User: Here is the target, a bacterial glutamate racemase: MENKPFHTLKVGVFDSGLGGLTVLSELTKVSSGVKFFYLGDTARVPYGIRSDETIIKYSLECTRFLLKFEIDILVIACNTASAKATEVLKKEFPFLKIFEVITPAVEVVSSVAKRSVGIIGTPATVKSNIYLTRLKALNPSLEVFQKPTPLLVPLVEEGITDGKVAFEVLKYYLWEWKEKIDTLLLGCTHYPLLENSIKKLFPHWGIVNSAKPLAQKLKPLLNFGGKNEIRLYFTDKTAFLEDMVKRVSLKGEVKGVEIGNLL

And here is the starting nanobody: EVQLVESGGGLVQAGGSLRLSCAASGSISSDDAVGWYRQAPGKQRVVVASIISGDTTRYSNSVKGRFTISRDNAKNTVYLQMNSLKPEDTAVYYCWLFRGGLRFYWGQGTQVTVSS

Computed backbone of the complex, before any changes:
């Protein structure tokens, strides 16, 4: 084959684990005719307990893996990598368009919240104050509440996203905010899978997930017409990997799933 | 704020060629992504050509081999050379620019009509 035509747009997405599939899902929903390459670094999760230097090293390695596919766009789905590695990645790969999930989510919250926002996330995300600090910088009058919600990750990975158990865990965390907030920010890539249950319990809240804001901002770049193609890569096989892949709604043809020592 | 103005559209017979131009009111840097949409009657806008990173061009399958996108940053202009035009290429063509900070700009469009 001597003809190497310029092909469809290629988007690489990396996450520390399985949760980034929710970001991939939202990207595919606003896209047509795009090739997606997803890497979940499941062998080295969690990133949130590592030093900044280690998070940056891992993020560089994930990006170099995805660059083998000649991606045009990199999406950093991982909140920890978004916070710690984005500027280093932009400096190291100036030819690559690099996007992260935090900034667009903050912008949507600052525009839709009326008076008050609750932020839920992993303990590491809440302790970092990344969302609190950025929201206050954009809207100092906004009342901001934060709460670590660590049970929600395993709840989602076990597939318990609706029904009595999910509702009781959600009430355990969120009931005290029933009359205190008008907007909830889902500060973890797993939490969009709980969004419908949260809406059933608190129908008057606005909900901003960590995935949809970025996808909506990128939508103008992603509509080429035709079917998306999707390839999934994971650095280790984990107990919930296959179930999590089935639970997210990916718009397009999944062309392959590769698991192993890819880095 | 960047304003974009497209020109070069018109009526052409199938098999013919047109060259679209897109003038930007401000500078276009090498870090900006640029491209062209089209919107056919009753259809959604679709990207037909783009330069997202570096000098690498991307095309939809419906136009590859027939259309060529280029840019002249010194003139703040983006071009779309359209060859071997087909009736299916009839649409309003929009130039777009995507800049850091998730800022997206597009123009008013120029009509391309390809008669059979």
């Amino acid at each position: 084959m001597e003809n190497k035509p310029f092909h469809t747009l290629k988007v690489g997405v990396f996450d520390s684990g399985l949760g980034g599939l929710t970001v991939l899902s939202e990207l595919t929903k606003v896209s047509s005719g795009v090739k997606f390459f997803y890497l979940g670094d499941t062998a080295r999760v969690p990133y949130g307990i590592r030093s900044d230097e280690t998070i940056i090293k891992y993020s560089l390695e994930c990006t170099r893996f995805l660059l083998k596919f000649e991606i045009d766009i990199l999406v950093i789905a991982c909140n920890t990598a978004s916070a710690k590695a984005t500027e280093v990645l932009k400096k190291e790969f100036p030819f690559l368009k690099i996007f992260e999930v935090i900034t667009p989510a903050v912008e949507v919250v600052s525009s839709v919240a009326k008076r008050s926002v609750g932020i839920i996330g992993t303990p590491a995300t809440v302790k970092s104050n990344i969302y609190l600090t950025r929201l206050k910088a954009l809207n100092p009058s906004l009342e901001v509440f934060q709460k670590p919600t660590p049970l929600l990750v395993p709840l989602v990975e076990e597939g318990i996203t609706d029904g009595k158990v999910a509702f009781e865990v959600l009430k355990y965390y969120l009931w005290e905010w029933k009359e205190k907030i008008d907007t909830l920010l889902l500060g973890c890539t797993h939490y969009p899978l709980l969004e419908n249950s949260i809406k059933k319990l608190f129908p008057h809240w606005g909900i901003v997930n960590s995935a949809k804001p970025l996808a909506q901002k990128l939508k103008p770049l992603l509509n080429f017409g035709g079917k998306n193609e999707i390839r999934l890569y994971f650095t280790d096989k984990t107990a919930f990997l296959e179930d999590m892949v089935k639970r997210v709604s990916l718009k397009g043809e999944v062309k392959g799933v590769e698991i192993g020592n890819l880095l | 704020e960047v304003q974009l103005v497209e020109s070069g559209g018109g009526l052409v017979q199938a098999g013919g060629s047109l060259r679209l131009s897109c003038a930007a009111s401000g500078s276009i840097s090498s870090d900006d992504a640029v491209g062209w949409y089209r919107q056919a009657p009753g259809k959604q806008r679709v990207v037909v050509a783009s330069i997202i990173s570096g000098d690498t061009t991307r095309y939809s399958n419906s136009v590859k081999g027939r259309f060529t996108i280029s840019r002249d940053n010194a003139k703040n202009t983006v071009y779309l050379q359209m060859n071997s035009l087909k009736p299916e290429d009839t649409a309003v063509y929009y130039c777009w620019l995507f800049r850091g900070g998730l800022r997206f700009y597009w123009g008013q469009g120029t009509q391309v009509t390809v008669s059979s």

Where do they meet?

Model: The site spans the target's N-terminal stretch from K4 to L9, D72 and I73, the segment from F95 to F99, helical residues including K217, P220 and L221, and the loop carrying N223 and F224. Numbering is sequential along each chain, with no antibody scheme. All structures and binding outcomes here are computed rather than measured.

User: What happens with D to S at position 32, S to R at position 53 and F to Q at position 98, one in each CDR?

Model: The calculation strongly disfavors this mutant, which has no reliable pose. Binder D32 and S53 only graze the target, while F98 rests against target F99 and L221. Losing that hydrophobic contact may matter, but the three mutations cannot be separated.

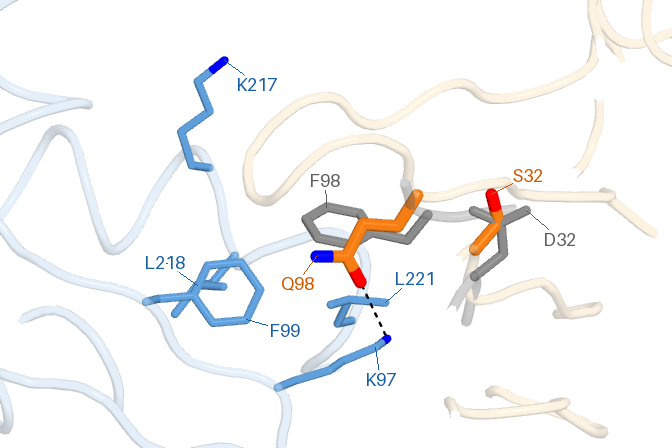
F to Q at position 98 and D to S at position 32 near target K97, F99 and L221, with old side chains gray, new ones orange and target residues blue. Only one of the repeated predictions is pictured each time, with dashes for its possible hydrogen bonds; the discussion ignores those that don't recur across predictions.

User: What about G to T at position 54 and R to N at position 58 in CDR2, with G to L at position 101 in CDR3?

Model: This mutant is favored and becomes the parent, the design that further mutations build on. Binder N58 gives up arginine's salt bridge to target D72 and its contact with H7, keeps L9 and reaches F224. Neither T54 nor L101 makes a lasting contact here, and no single mutation can be credited.

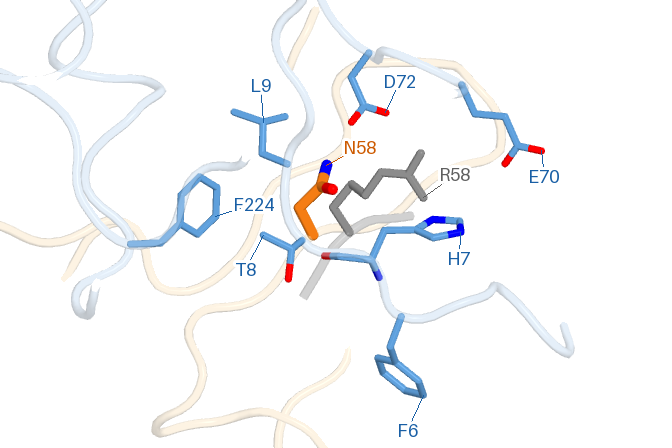
R to N at position 58 near target H7, L9, D72 and F224.

User: And T to N at position 57, in CDR2?

Model: The calculation favors it, so it is carried forward. Threonine only brushes target K4 and H7, whereas asparagine lies against K4. Binder T56 also gains a hydrogen bond to target D72, suggesting the loop settles differently.

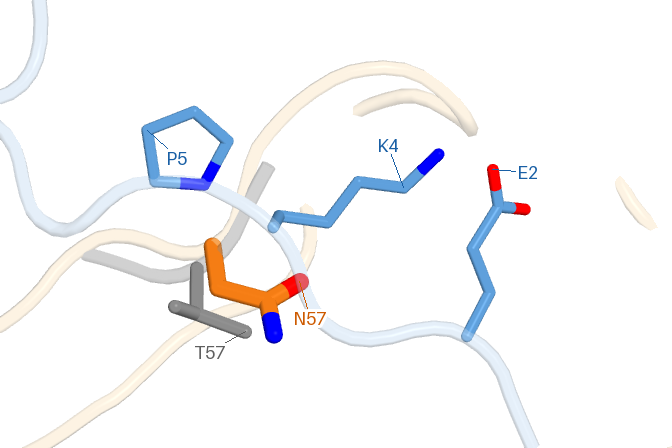
T to N at position 57 near target E2, K4 and P5.

User: How does F to W at position 104, in CDR3, fare?

Model: It is disfavored. Tryptophan keeps phenylalanine's contact with target P220, adds L221 and hydrogen-bonds to the K217 backbone. Binder L102 also gains a backbone hydrogen bond to K217. These added contacts do not explain the decline.

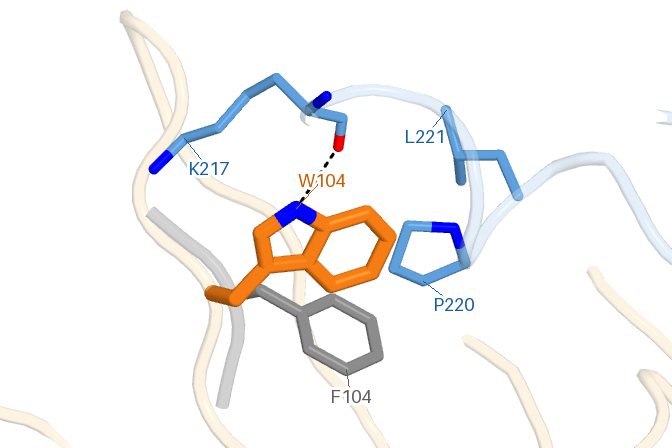
F to W at position 104 near target K217, P220 and L221.

User: What of N to T at position 57, F to L at position 98 and G to D at position 100?

Model: The combination is strongly disfavored, with no dependable pose. In the parent, N57 touches target K4, F98 covers F99 and L221, and G100 has no stable partner. A smaller side chain at 98 or lost flexibility at 100 might hurt, but neither is isolated.

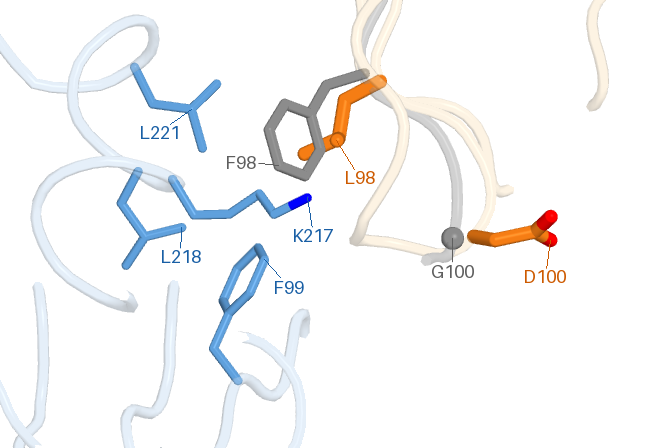
F to L at position 98 and G to D at position 100 near target F99, K217 and L221.

User: What does D to G at position 55, in CDR2, do?

Model: The calculation favors it, making a new parent. Aspartate hardly reaches target K4 and P5, and glycine holds no contact, but framework K64 now meets target F6. Glycine may let the loop turn more easily.

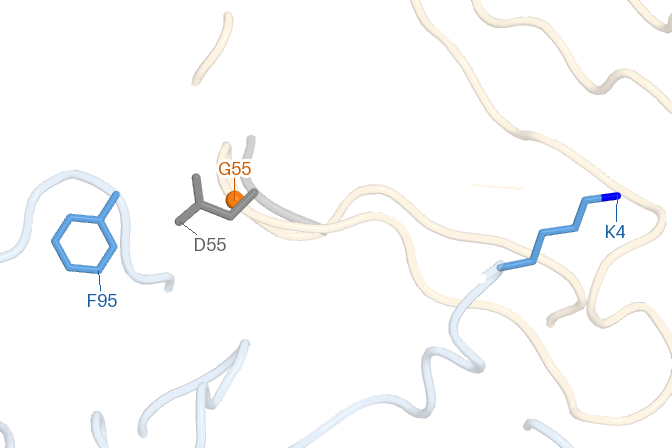
D to G at position 55 near target K4 and F95.

User: And F to Q at position 104?

Model: This is strongly disfavored. Glutamine hydrogen-bonds to the target's K217 backbone but loses the packing against P220. Aromatic rings stack well on proline, which may be why tryptophan costs less, although phenylalanine beats both.

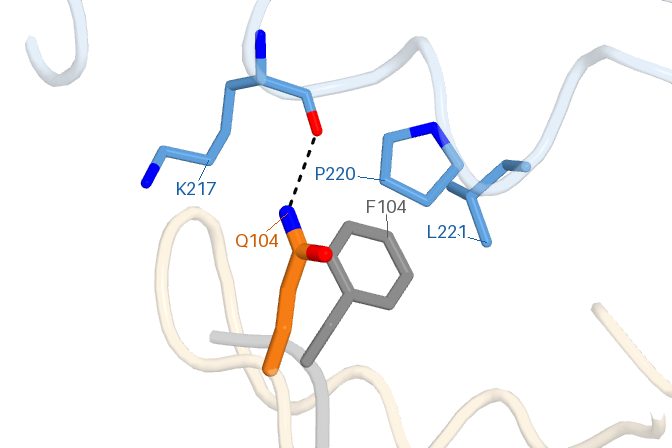
F to Q at position 104 near target K217, P220 and L221.

User: What about I to L at position 52, in CDR2?

Model: The calculation strongly disfavors it and finds no convincing pose. Isoleucine nestles against target L9, I73 and K97. Leucine is similarly hydrophobic but branches farther from the backbone, so shape probably matters here.

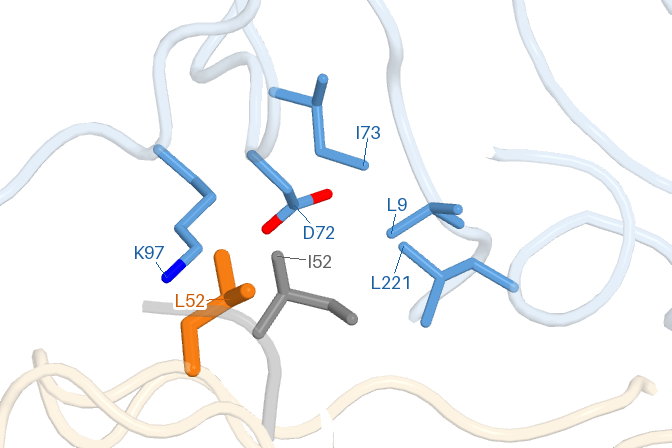
I to L at position 52, overlaid on the parent's pose, near target L9, I73 and K97.

User: And N to T at position 57 on its own?

Model: It is strongly disfavored, and the pose becomes uncertain. N57 only skims target H7 in this parent, and the starting design docks with threonine here, so direct contacts do not account for the loss.

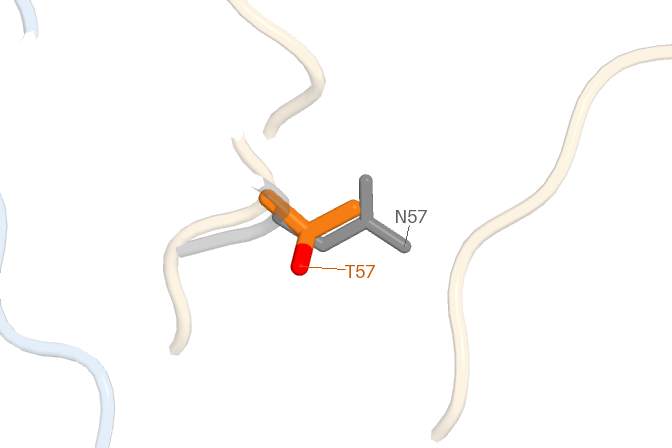
N to T at position 57, overlaid on the parent's pose, with no target residue close enough to draw.

User: How about A to D at position 33, in CDR1?

Model: This mutant is strongly disfavored and has no trustworthy pose. Alanine just reaches target K97. Aspartate could in principle pair with that lysine, but it may instead bury a charge where there is little room.

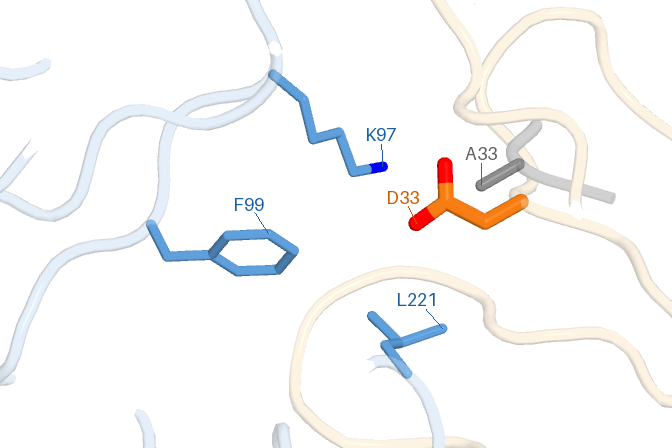
A to D at position 33 near target K97, F99 and L221.

User: What follows from N to L at position 58?

Model: The calculation strongly disfavors it, leaving no clear pose. Asparagine sits against target L9, seemingly a good partner for leucine. Yet arginine and asparagine both support a pose, hinting that this position needs a polar group.

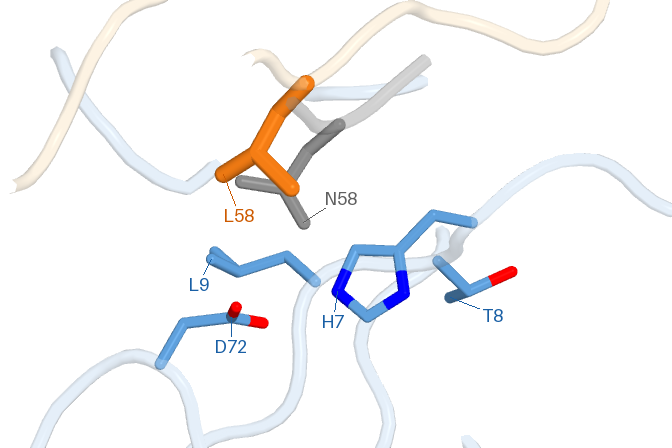
N to L at position 58 near target H7, L9 and D72.

User: And L to E at position 102, in CDR3?

Model: It is disfavored. Leucine contacts target F99, P104 and K217, while glutamate retains only a glancing touch on K217. The opposite charge apparently cannot replace the hydrophobic packing.

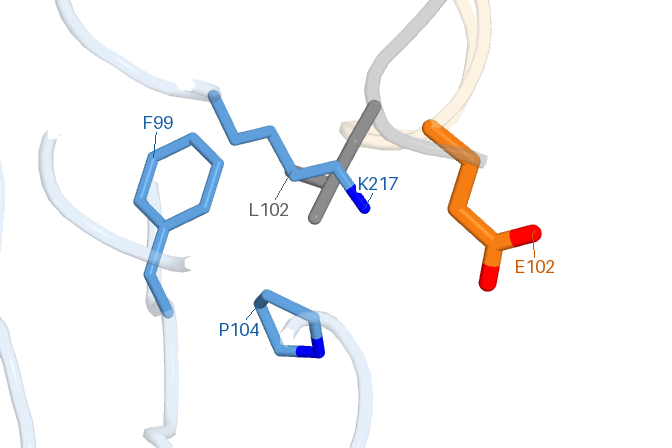
L to E at position 102 near target F99, P104 and K217.

User: What about S to N at position 53?

Model: The calculation favors this mutant, and it becomes the parent. Serine scarcely touches target D72 and F95, whereas the longer asparagine hydrogen-bonds to the backbones of D72 and K97, plausibly anchoring CDR2. Binder I52 also gains a backbone hydrogen bond to K97, and L101 meets target L218.

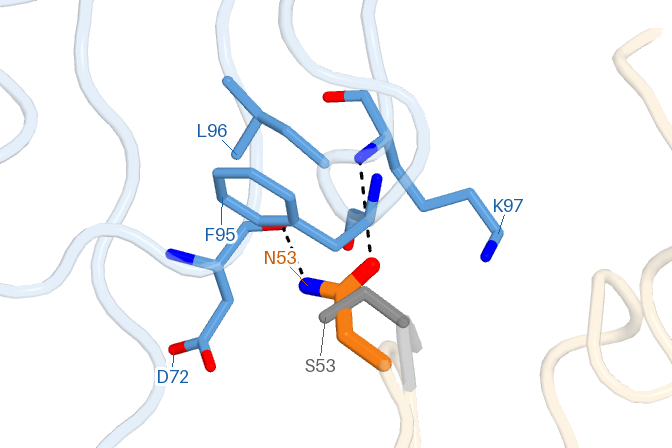
S to N at position 53 near target D72, F95 and K97.

User: How do I to L at position 52, N to S at position 53 and T to S at position 56 fare together?

Model: They are strongly disfavored, with no credible pose. The parent uses these residues to hold target I73, K97, D72 and H7. Leucine at 52 is already costly alone, and serine at 53 undoes a gain, so this says little about position 56.

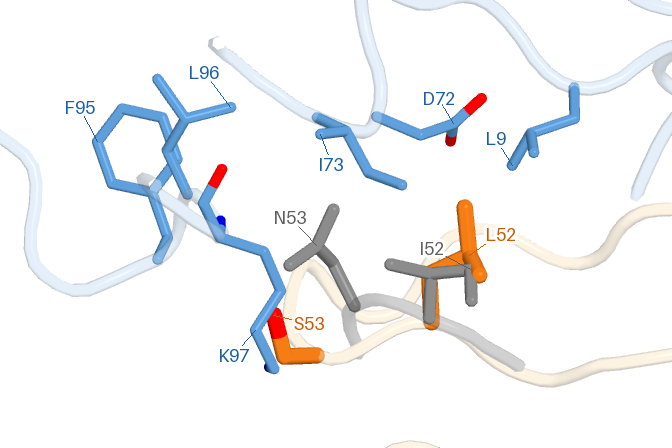
I to L at position 52 and N to S at position 53, overlaid on the parent's pose, near target D72, I73 and K97.

User: And N to T at position 57 in this parent?

Model: Again the calculation strongly disfavors it, and no firm pose emerges. N57 only brushes target K4, P5 and H7, so its value may lie in shaping CDR2.

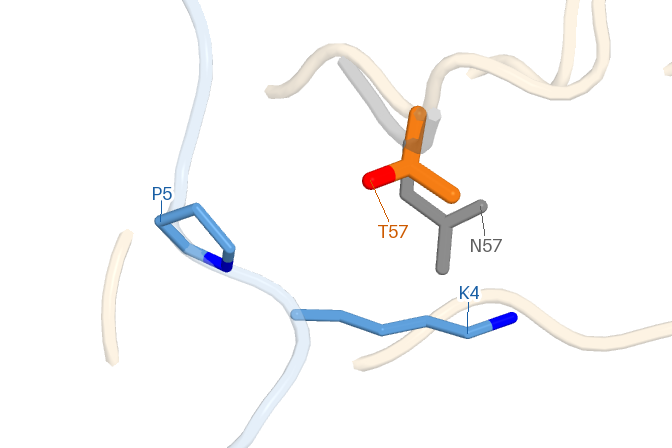
N to T at position 57, overlaid on the parent's pose, near target K4 and P5.

User: What about T to S at position 56 alone?

Model: The calculation is about indifferent, and the parent stays. Threonine leans on target H7, while serine hydrogen-bonds to D72 instead, apparently an even trade.

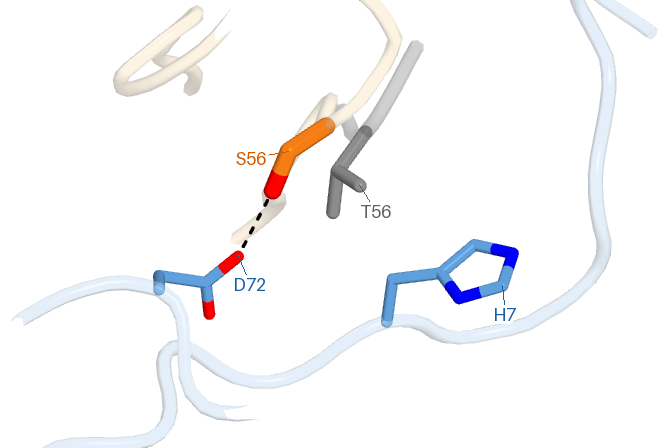
T to S at position 56 near target H7 and D72.

User: Which design comes out best?

Model: The one carrying N53, T54, G55, N57, N58 and L101, which the calculation strongly favors over the start, with a confidently predicted interface: EVQLVESGGGLVQAGGSLRLSCAASGSISSDDAVGWYRQAPGKQRVVVASIINTGTNNYSNSVKGRFTISRDNAKNTVYLQMNSLKPEDTAVYYCWLFRGLLRFYWGQGTQVTVSS

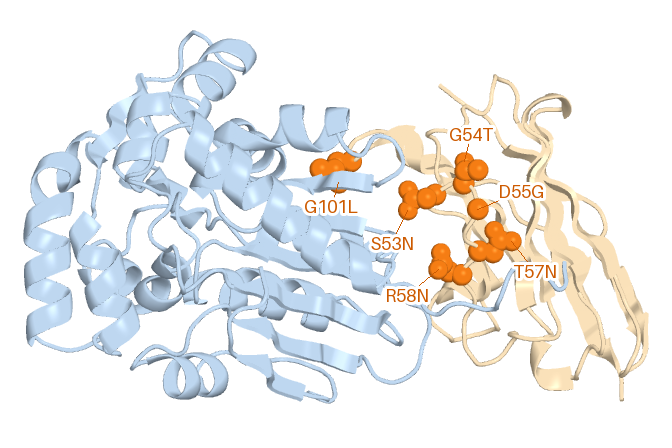
The whole final complex, with the target pale blue, the binder pale orange and side chains that differ from the start as orange spheres.

User: So what does this target want from a binder?

Model: The predictions favor hydrophobic side chains over its helical face and F99. Binder F104 meets target P220, F98 covers F99 and L221, and W96 joins it on L221. In the best design, L101 spans target F99, P104, L214, K217 and L218, while L102 shifts to E107. The framework contributes too, with Y37 hydrogen-bonding to the P220 backbone and R45 and V47 to N223, though these are never varied.

In CDR2, the predictions favor isoleucine at 52 against target I73 and K97, asparagine at 53 to reach the target backbone, glycine at 55, asparagine at 57 and a polar residue at 58. Position 56 accepts threonine or serine.

They disfavor acidic residues at 33 and 102, leucine at 52 or 58, threonine at 57, and tryptophan or glutamine at 104, where an added hydrogen bond does not make up for losing phenylalanine.